Mutating a minibinder against a basic β-sheet face of a bacterial ATPase

The site on this ATPase from the Terrabacteria group is mostly exposed β-sheet, where arginines and lysines surround small nonpolar patches. A binder must accommodate those flexible, charged side chains while covering enough surface to offset the water it displaces. Structures and changes in binding alike come from a computational model that evaluates predicted interfaces, and none is measured.

Target sequence: MQNTMEEQHIVGKTKDRGFQIGVRKTFPISLEQAWKLIVSPEGIRLWLGDVDDFYLVKGHIYQTRDGASGKVGVVNFRENIRLTWQPPQWSQASTIQVRVIPSRNKTVIGFHQEQLAGPLEREQMRQRWARVLDELQALL

Starting binder, 70 residues: EIKFYFTYDSYGDATLIFDSEYDGLFLDDDDTYTFSATYLSDGTLVITASWEDDDGDEVSEKYYFYPVEQ

Predicted structure:
């Protein structure tokens, strides 16, 4: 018997929350090093963009130089960051989550994004997160 | 937050299925995952997602769903 069944129709689409995407990569660094990388000014510039006076604390409202805006929602030390993100051309905000996950002596860094309006936006972000992960690795 | 649902087969057995659109368990489109579910004594549901990193090493993540019904 299925109660409130949710059919799975399109990769990345959720029934109530729009589209989502997750991209991750394994880095040969410790959890501490991975966290420092993603919260560093250089890391933030790569995955979020150019921001002025950015504070990675719950409730901080930010705008990137290229016009994206959002609010920091969750910061769990050495675990994850969640923030909303809306570029000016989008009709709705999305939510980005960055996570660092220990794997033996390595760390997986992952970007997840939800509430994307459609499959085109999902594919654009999939490509962006893949590039961000490559760029983060180049900083090592 | 993770959305999931139950399905029942013709024998009445229930299977927990994550919404496949929740790549937010850091599930890449091409990855294979193992899911398990356990109830704690206080009624909390714990979903454990296991997957392999780029080197083939197993990684596990736990997701907690706290009871809201009284």
């Amino acid at each position: 018997m299925q109660n409130t069944m949710e059919e799975q129709h399109i990769v990345g689409k959720t029934k109530d929350r729009g589209f989502q995407i997750g991209v991750r990569k394994t880095f040969p660094i410790s959890l501490e090093q991975a966290w420092k990388l993603i919260v560093s000014p250089e890391g933030i510039r790569l995955w979020l963009g150019d921001v002025d006076d950015f504070y990675l604390v719950k409730g901080h409202i930010y705008q990137t130089r290229d016009g994206a805006s959002g609010k920091v929602g969750v910061v769990n030390f050495r675990e994850n960051i969640r923030l909303t993100w809306q570029p000016p051309q989008w009709s709705q905000a999305s939510t980005i989550q960055v996570r660092v996950i220990p794997s033996r002596n390595k760390t997986v860094i992952g970007f997840h994004q939800e509430q994307l309006a459609g499959p085109l936006e999902r594919e654009q972000m999939r490509q962006r997160w893949a590039r961000v992960l490559d760029e983060l690795q180049a900083l090592l | 937050e993770i959305k999931f649902y139950f399905t029942y087969d013709s024998y009445g057995d229930a299977t927990l299925i994550f919404d496949s659109e929740y790549d937010g368990l850091f599930l890449d489109d091409d990855d294979t995952y193992t899911f398990s579910a356990t109830y704690l004594s206080d009624g909390t549901l714990v979903i454990t997602a296991s997957w392999e990193d780029d080197d083939g090493d197993e990684v596990s993540e736990k997701y907690y769903f706290y009871p809201v019904e009284q």

Initially, binder F26 lies against target G110, F111 and H112, and binder W51 against target R24, I101 and V108. Acidic binder residues pair with target R24, R99, R104, K106 and R122. Each design mutates the best binder so far, called the parent.

Design 1 combines Y8F, F18W, E21F and Y22K in the binder's strands. Y8 packs against target M1, Y22 grazes target R17, and the other two have no steady contact. The design ranks about level with the parent, which is retained. The pose shifts, F8 loses the contact, F21 brushes target Q20, and K22 sits near the like charge of target R82.

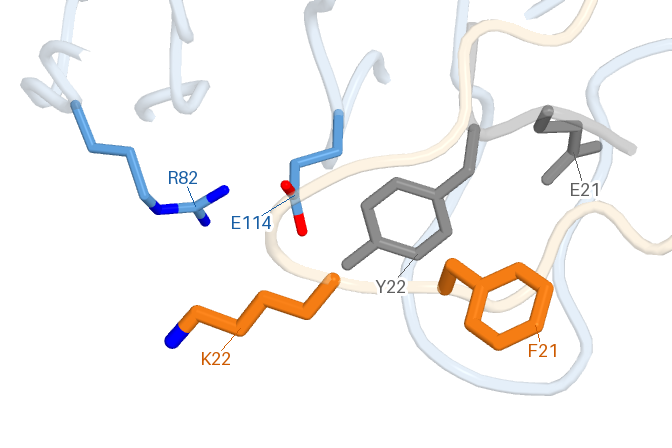
E21F and Y22K near target R82 and E114, with old side chains gray, new ones orange and target residues blue. In every panel, a dashed line is a polar contact in that particular model; the description keeps to bonds found in a majority of the models.

Design 2 makes D28F, replacing a loop aspartate that only skims target G22 and R24. It is a better predicted binder and becomes the parent. In a shifted pose, the ring packs against target G22, V23, R24, I101 and G110. Binder D29 and E52 also gain backbone hydrogen bonds to target G22 and R24, respectively. The glycines probably leave a hollow in the sheet that an aromatic ring fills better than a carboxylate.

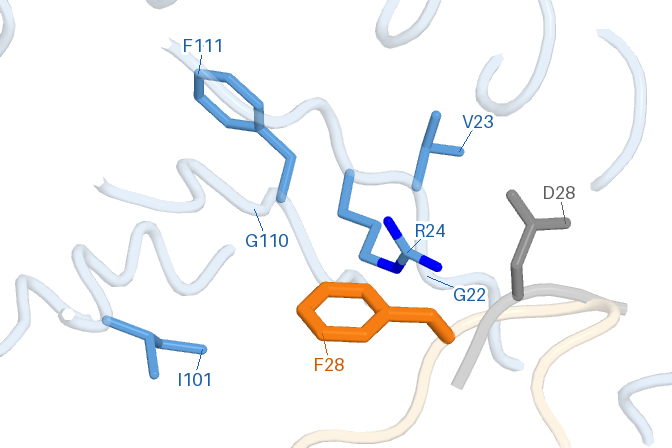
D28F with target G22, V23, R24, I101 and G110.

Design 3 carries I2D, Y8F and D29E. I2 and F8's predecessor, Y8, now make no steady contact, whereas loop residue D29 touches target I21, bonds to the G22 backbone and pairs with R122. The design ranks worse and is dropped. It yields no reliable pose, so the contacts cannot explain the loss.

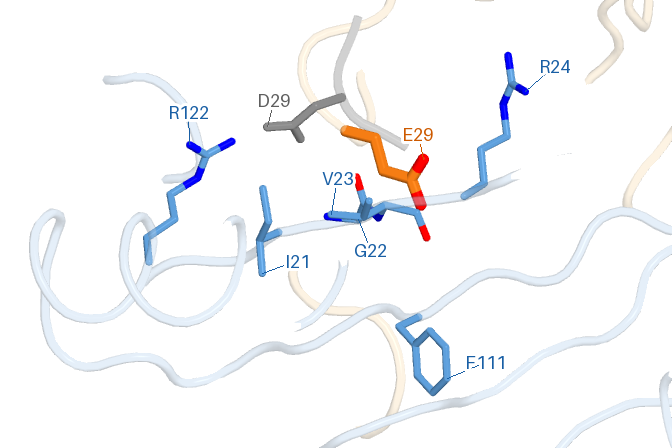
D29E with target I21, G22 and R122, overlaid on the parent's pose.

Design 4 pairs I2D with F26P. I2 has no steady partner, while F26, in the third strand, covers target Q97, R99, G110, F111 and H112. By the model, this design is more likely to bind, and both mutations are kept. The pose moves: P26 rests on target R99 and H112, D2 grazes the target around N76, and binder F28 reaches target H112. Binder E21 and Y22 also engage target R82. The compact proline may leave F28 more room, although neither mutation is isolated.

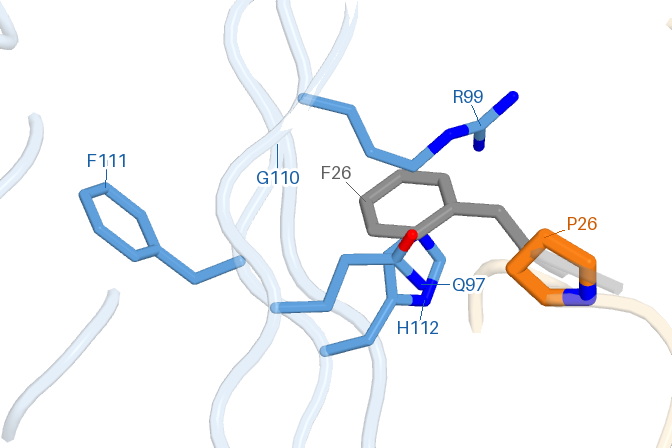
F26P with target Q97, R99, G110, F111 and H112.

Design 5 introduces F6I, Y8F, G24N and D29E. F6 and Y8 lack steady contacts, G24 in the third strand just reaches target T14, and D29 holds target I21, G22 and R122. The result ranks better and replaces the parent. I6 and F8 stay unengaged, but N24 hydrogen-bonds to target Q20 and E114. E29 keeps the backbone bond and pairs with target R126 as well as R122. As the pose shifts, binder Y11 settles on target F19 and R122, and the contacts with target R82 disappear. The new amide and longer acid plausibly help, though credit cannot be divided. Every mutation of design 3 is now in the parent, so their effects seem to depend on context.

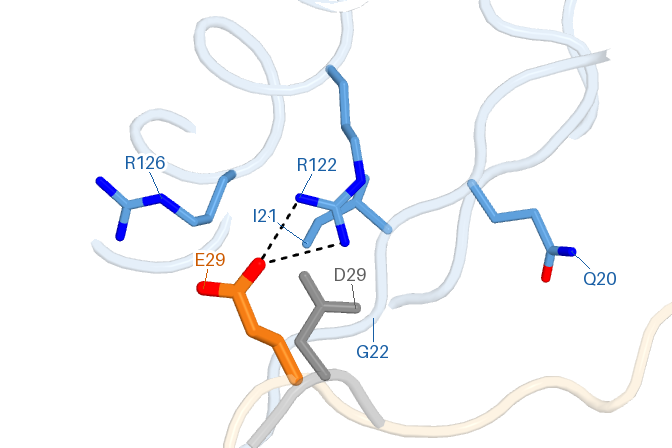
D29E with target Q20, I21, G22, R122 and R126.

Design 6 makes Y22P, D23T and W51Y. In the third strand, Y22 brushes target K15 and D23 forms a salt bridge with it, while W51 in the fifth packs on target I101. This is a better predicted binder, and all three mutations carry forward. P22 grazes target R17, T23 has no steady partner, and Y51 lies against target R24. Tyrosine may suit the arginine's flat guanidinium group, but the gain belongs to the set, which gives up a salt bridge.

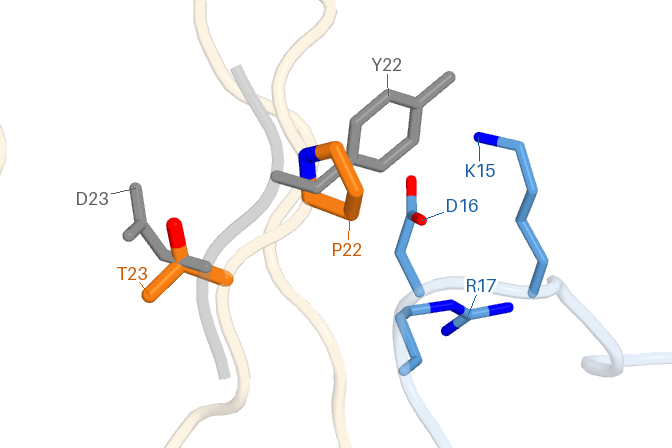
Y22P and D23T near target K15, D16 and R17.

Design 7 tests A14G alone, at a second-strand residue whose backbone hydrogen-bonds to target Q20. The model makes it less likely to bind, so the parent stands. That bond survives, but the pose shifts and binder N24 loses its own bond to Q20. Binder E29, which in the parent now pairs only with target R126, switches to R122. Glycine probably loosens the strand.

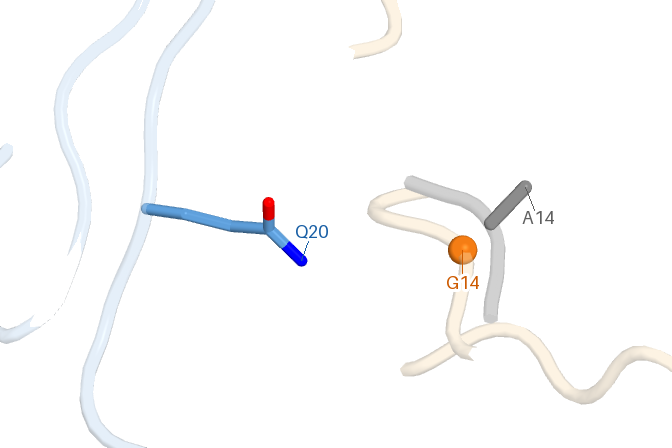
A14G beside target Q20.

Design 8 combines T15A, D31E, D53M and D57S. T15 skims target Q20, and D31 pairs with target R24. Flanking a binder turn, D53 contacts target T26, S103 and K106, and D57 pairs with target R104 and K106. The design ranks far worse and is discarded. No dependable pose emerges. Removing two carboxylates from this basic patch is a likely cause, though neither is tested separately.

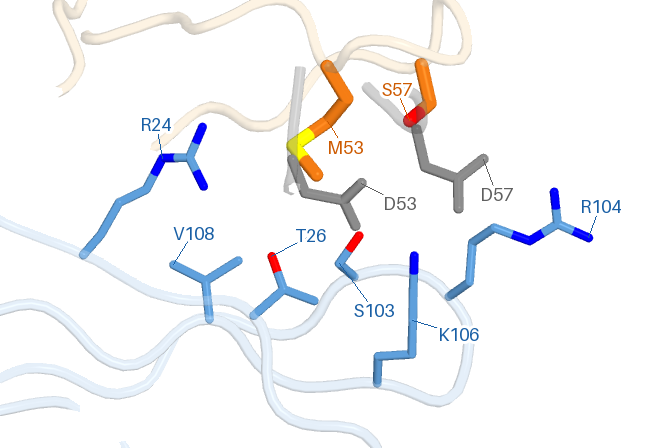
D53M and D57S with target T26, S103, R104 and K106, overlaid on the parent's pose.

Design 9 joins A14G with Y5T and I17T. Of these strand residues, only A14 has a steady contact, its bond to target Q20. A poorer predicted binder results, and it is not kept. The bond persists in a shifted pose, and neither threonine engages the target. A14G could account for the decline, given design 7.

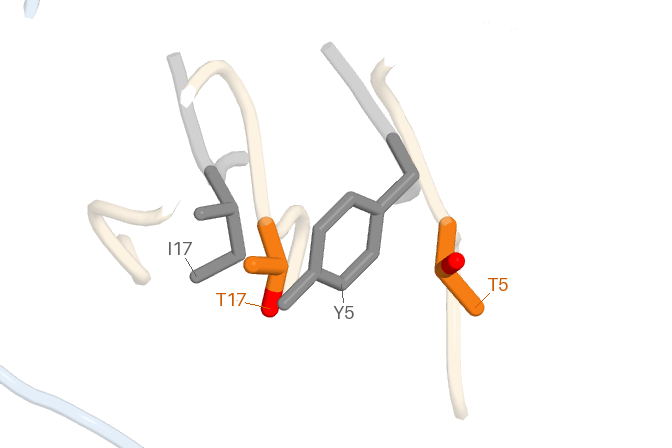
Y5T and I17T, with no target residue close enough to draw.

Design 10 makes S10E at a loop position with no steady contact. Its rank is essentially unchanged, and the parent remains. The glutamate finds no partner either.

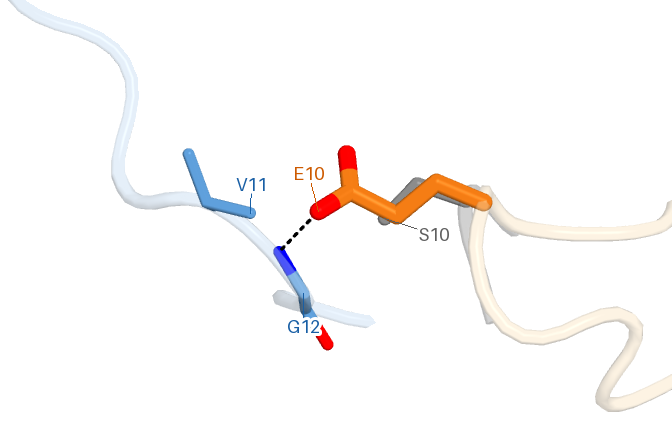
S10E near target V11 and G12.

Design 11 combines Y5T, A14G and S36E. A14 bonds to target Q20, while Y5 and fourth-strand S36 are unengaged. The model rates it far less likely to bind, and it is set aside. The pose shifts, G14 loses its bond, binder N24 releases target Q20 and E114, and binder E29 no longer packs on target R126. The threonine and glutamate find no partners, so they may add to the glycine's effect indirectly, through the binder's sheet.

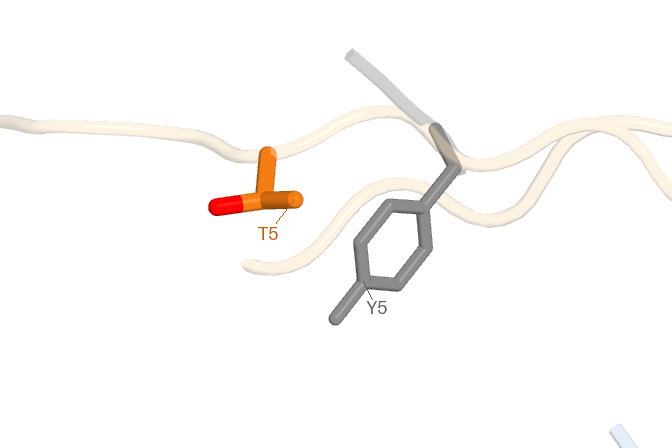
Y5T, with the parent overlaid on the new pose and no target residue close enough to draw.

Design 12 makes T38E at a fourth-strand position without steady contacts. It ranks about the same and is not adopted. E38 likewise has no partner.

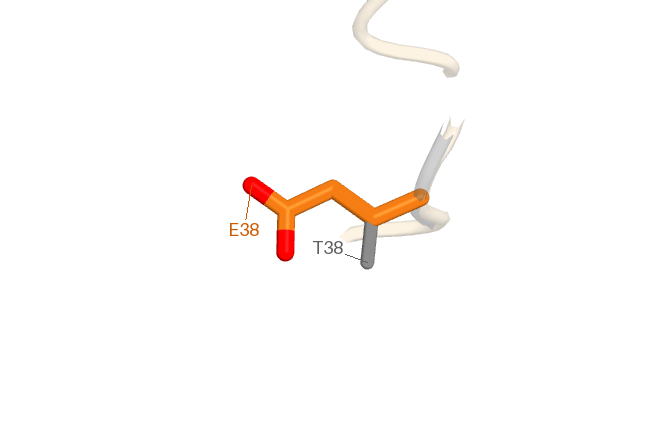
T38E, with the parent overlaid on the new pose and no target residue close enough to draw.

Design 13 carries S10E, S60T and Y63F. Only Y63, in the sixth strand, reaches the target, grazing R99. Predicted binding is comparable, leaving the parent in place. F63 grazes the same arginine, suggesting that the hydroxyl contributes little.

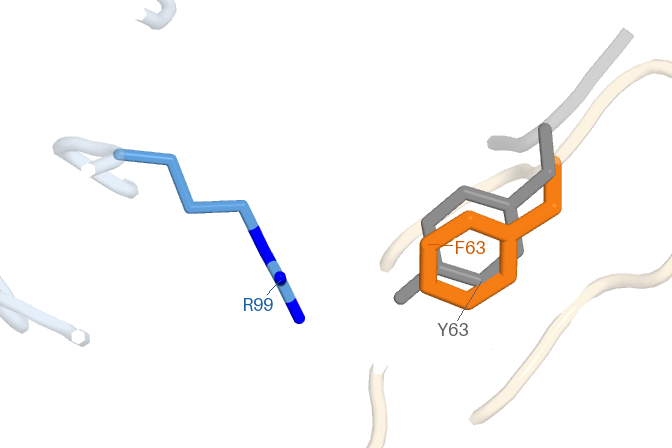
Y63F beside target R99.

Design 14 makes S41E in a loop, where the serine has no steady partner. It ranks alongside the parent and is not kept. The pose shifts, but E41 gains no lasting contact.

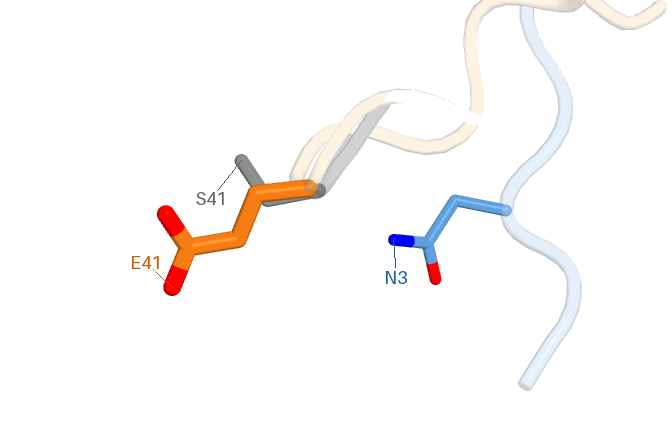
S41E near target N3, with the parent overlaid on the new pose.

Design 15 makes Y39I, replacing an unengaged fourth-strand tyrosine. By the model, it is about as likely to bind, so the parent stays. The isoleucine is equally unengaged.

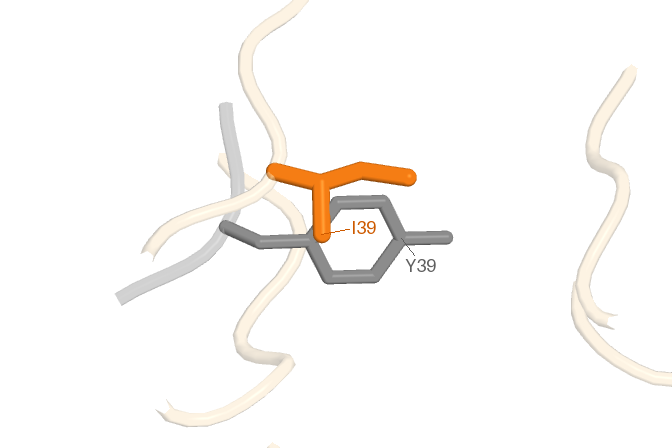
Y39I, with no target residue close enough to draw.

Design 16 makes Y11Q, at the loop tyrosine that packs on target F19 and R122. It is a poorer predicted binder and is dropped. Q11 packs on and hydrogen-bonds to R122, with which binder E29 also gains a salt bridge, but the F19 contact is lost. The polar additions apparently do not replace a ring lying across both residues.

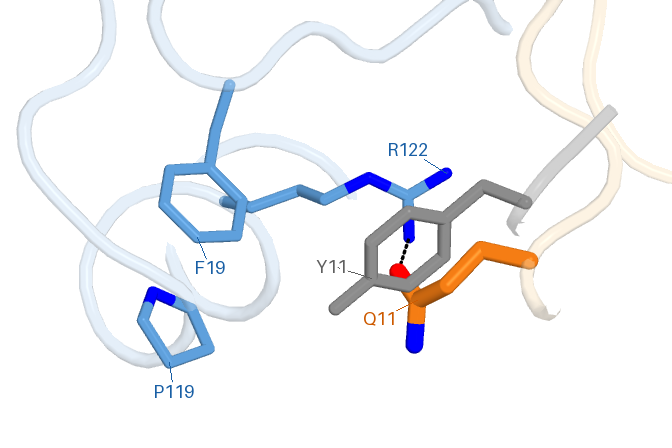
Y11Q with target F19, P119 and R122.

Design 17 combines Y11H, V59I and E61R. Y11 covers target F19 and R122. In the sixth strand, V59 skims target I101, P102, S103 and V108, while E61 pairs with target R99 and packs on I101. The design ranks far worse and is not kept. Its pose is uncertain. Repulsion between binder R61 and target R99 is plausible, and histidine may cover F19 less well than tyrosine, but the effects are not separated.

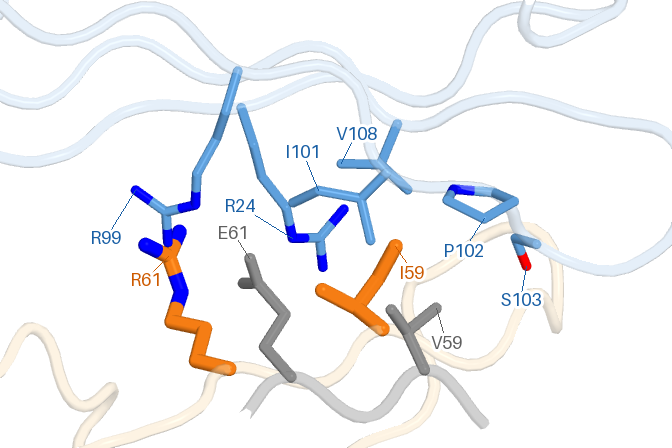
E61R and V59I with target R99, I101, S103 and V108, overlaid on the parent's pose.

The best overall is design 6, which ranks far better than the start and has a confidently predicted interface. It carries I2D, F6I, Y8F, Y22P, D23T, G24N, F26P, D28F, D29E and W51Y.

Final binder sequence: EDKFYITFDSYGDATLIFDSEPTNLPLFEDDTYTFSATYLSDGTLVITASYEDDDGDEVSEKYYFYPVEQ

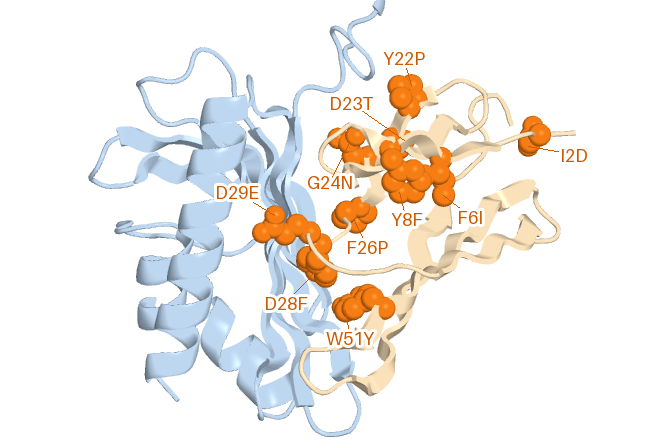
The whole final complex, with the target pale blue, the binder pale orange and side chains that differ from the start shown as orange spheres.

For this target, the predictions favor aromatic contacts bordered by acids. Single mutations support phenylalanine at binder position 28, over target G22 and G110, tyrosine at 11, against target F19 and R122, and alanine over glycine at 14. Support for binder N24 at target Q20 and E114, P26 at target R99 and H112, E29 at target R126, and Y51 at target R24 comes only from combined mutations.

The modelled interface also keeps binder D31 and D54 paired with target R24, binder D53, D55 and D57 at the target's S103 to K106 turn, and binder E61 with target R99. The predictions argue against stripping or reversing these charges, although such changes appear only in combination, and against putting glycine at 14 or giving up the tyrosine at 11. Glutamate at binder positions 10, 38 or 41 finds no partner and brings no predicted gain, so negative charge appears useful where it meets a basic side chain.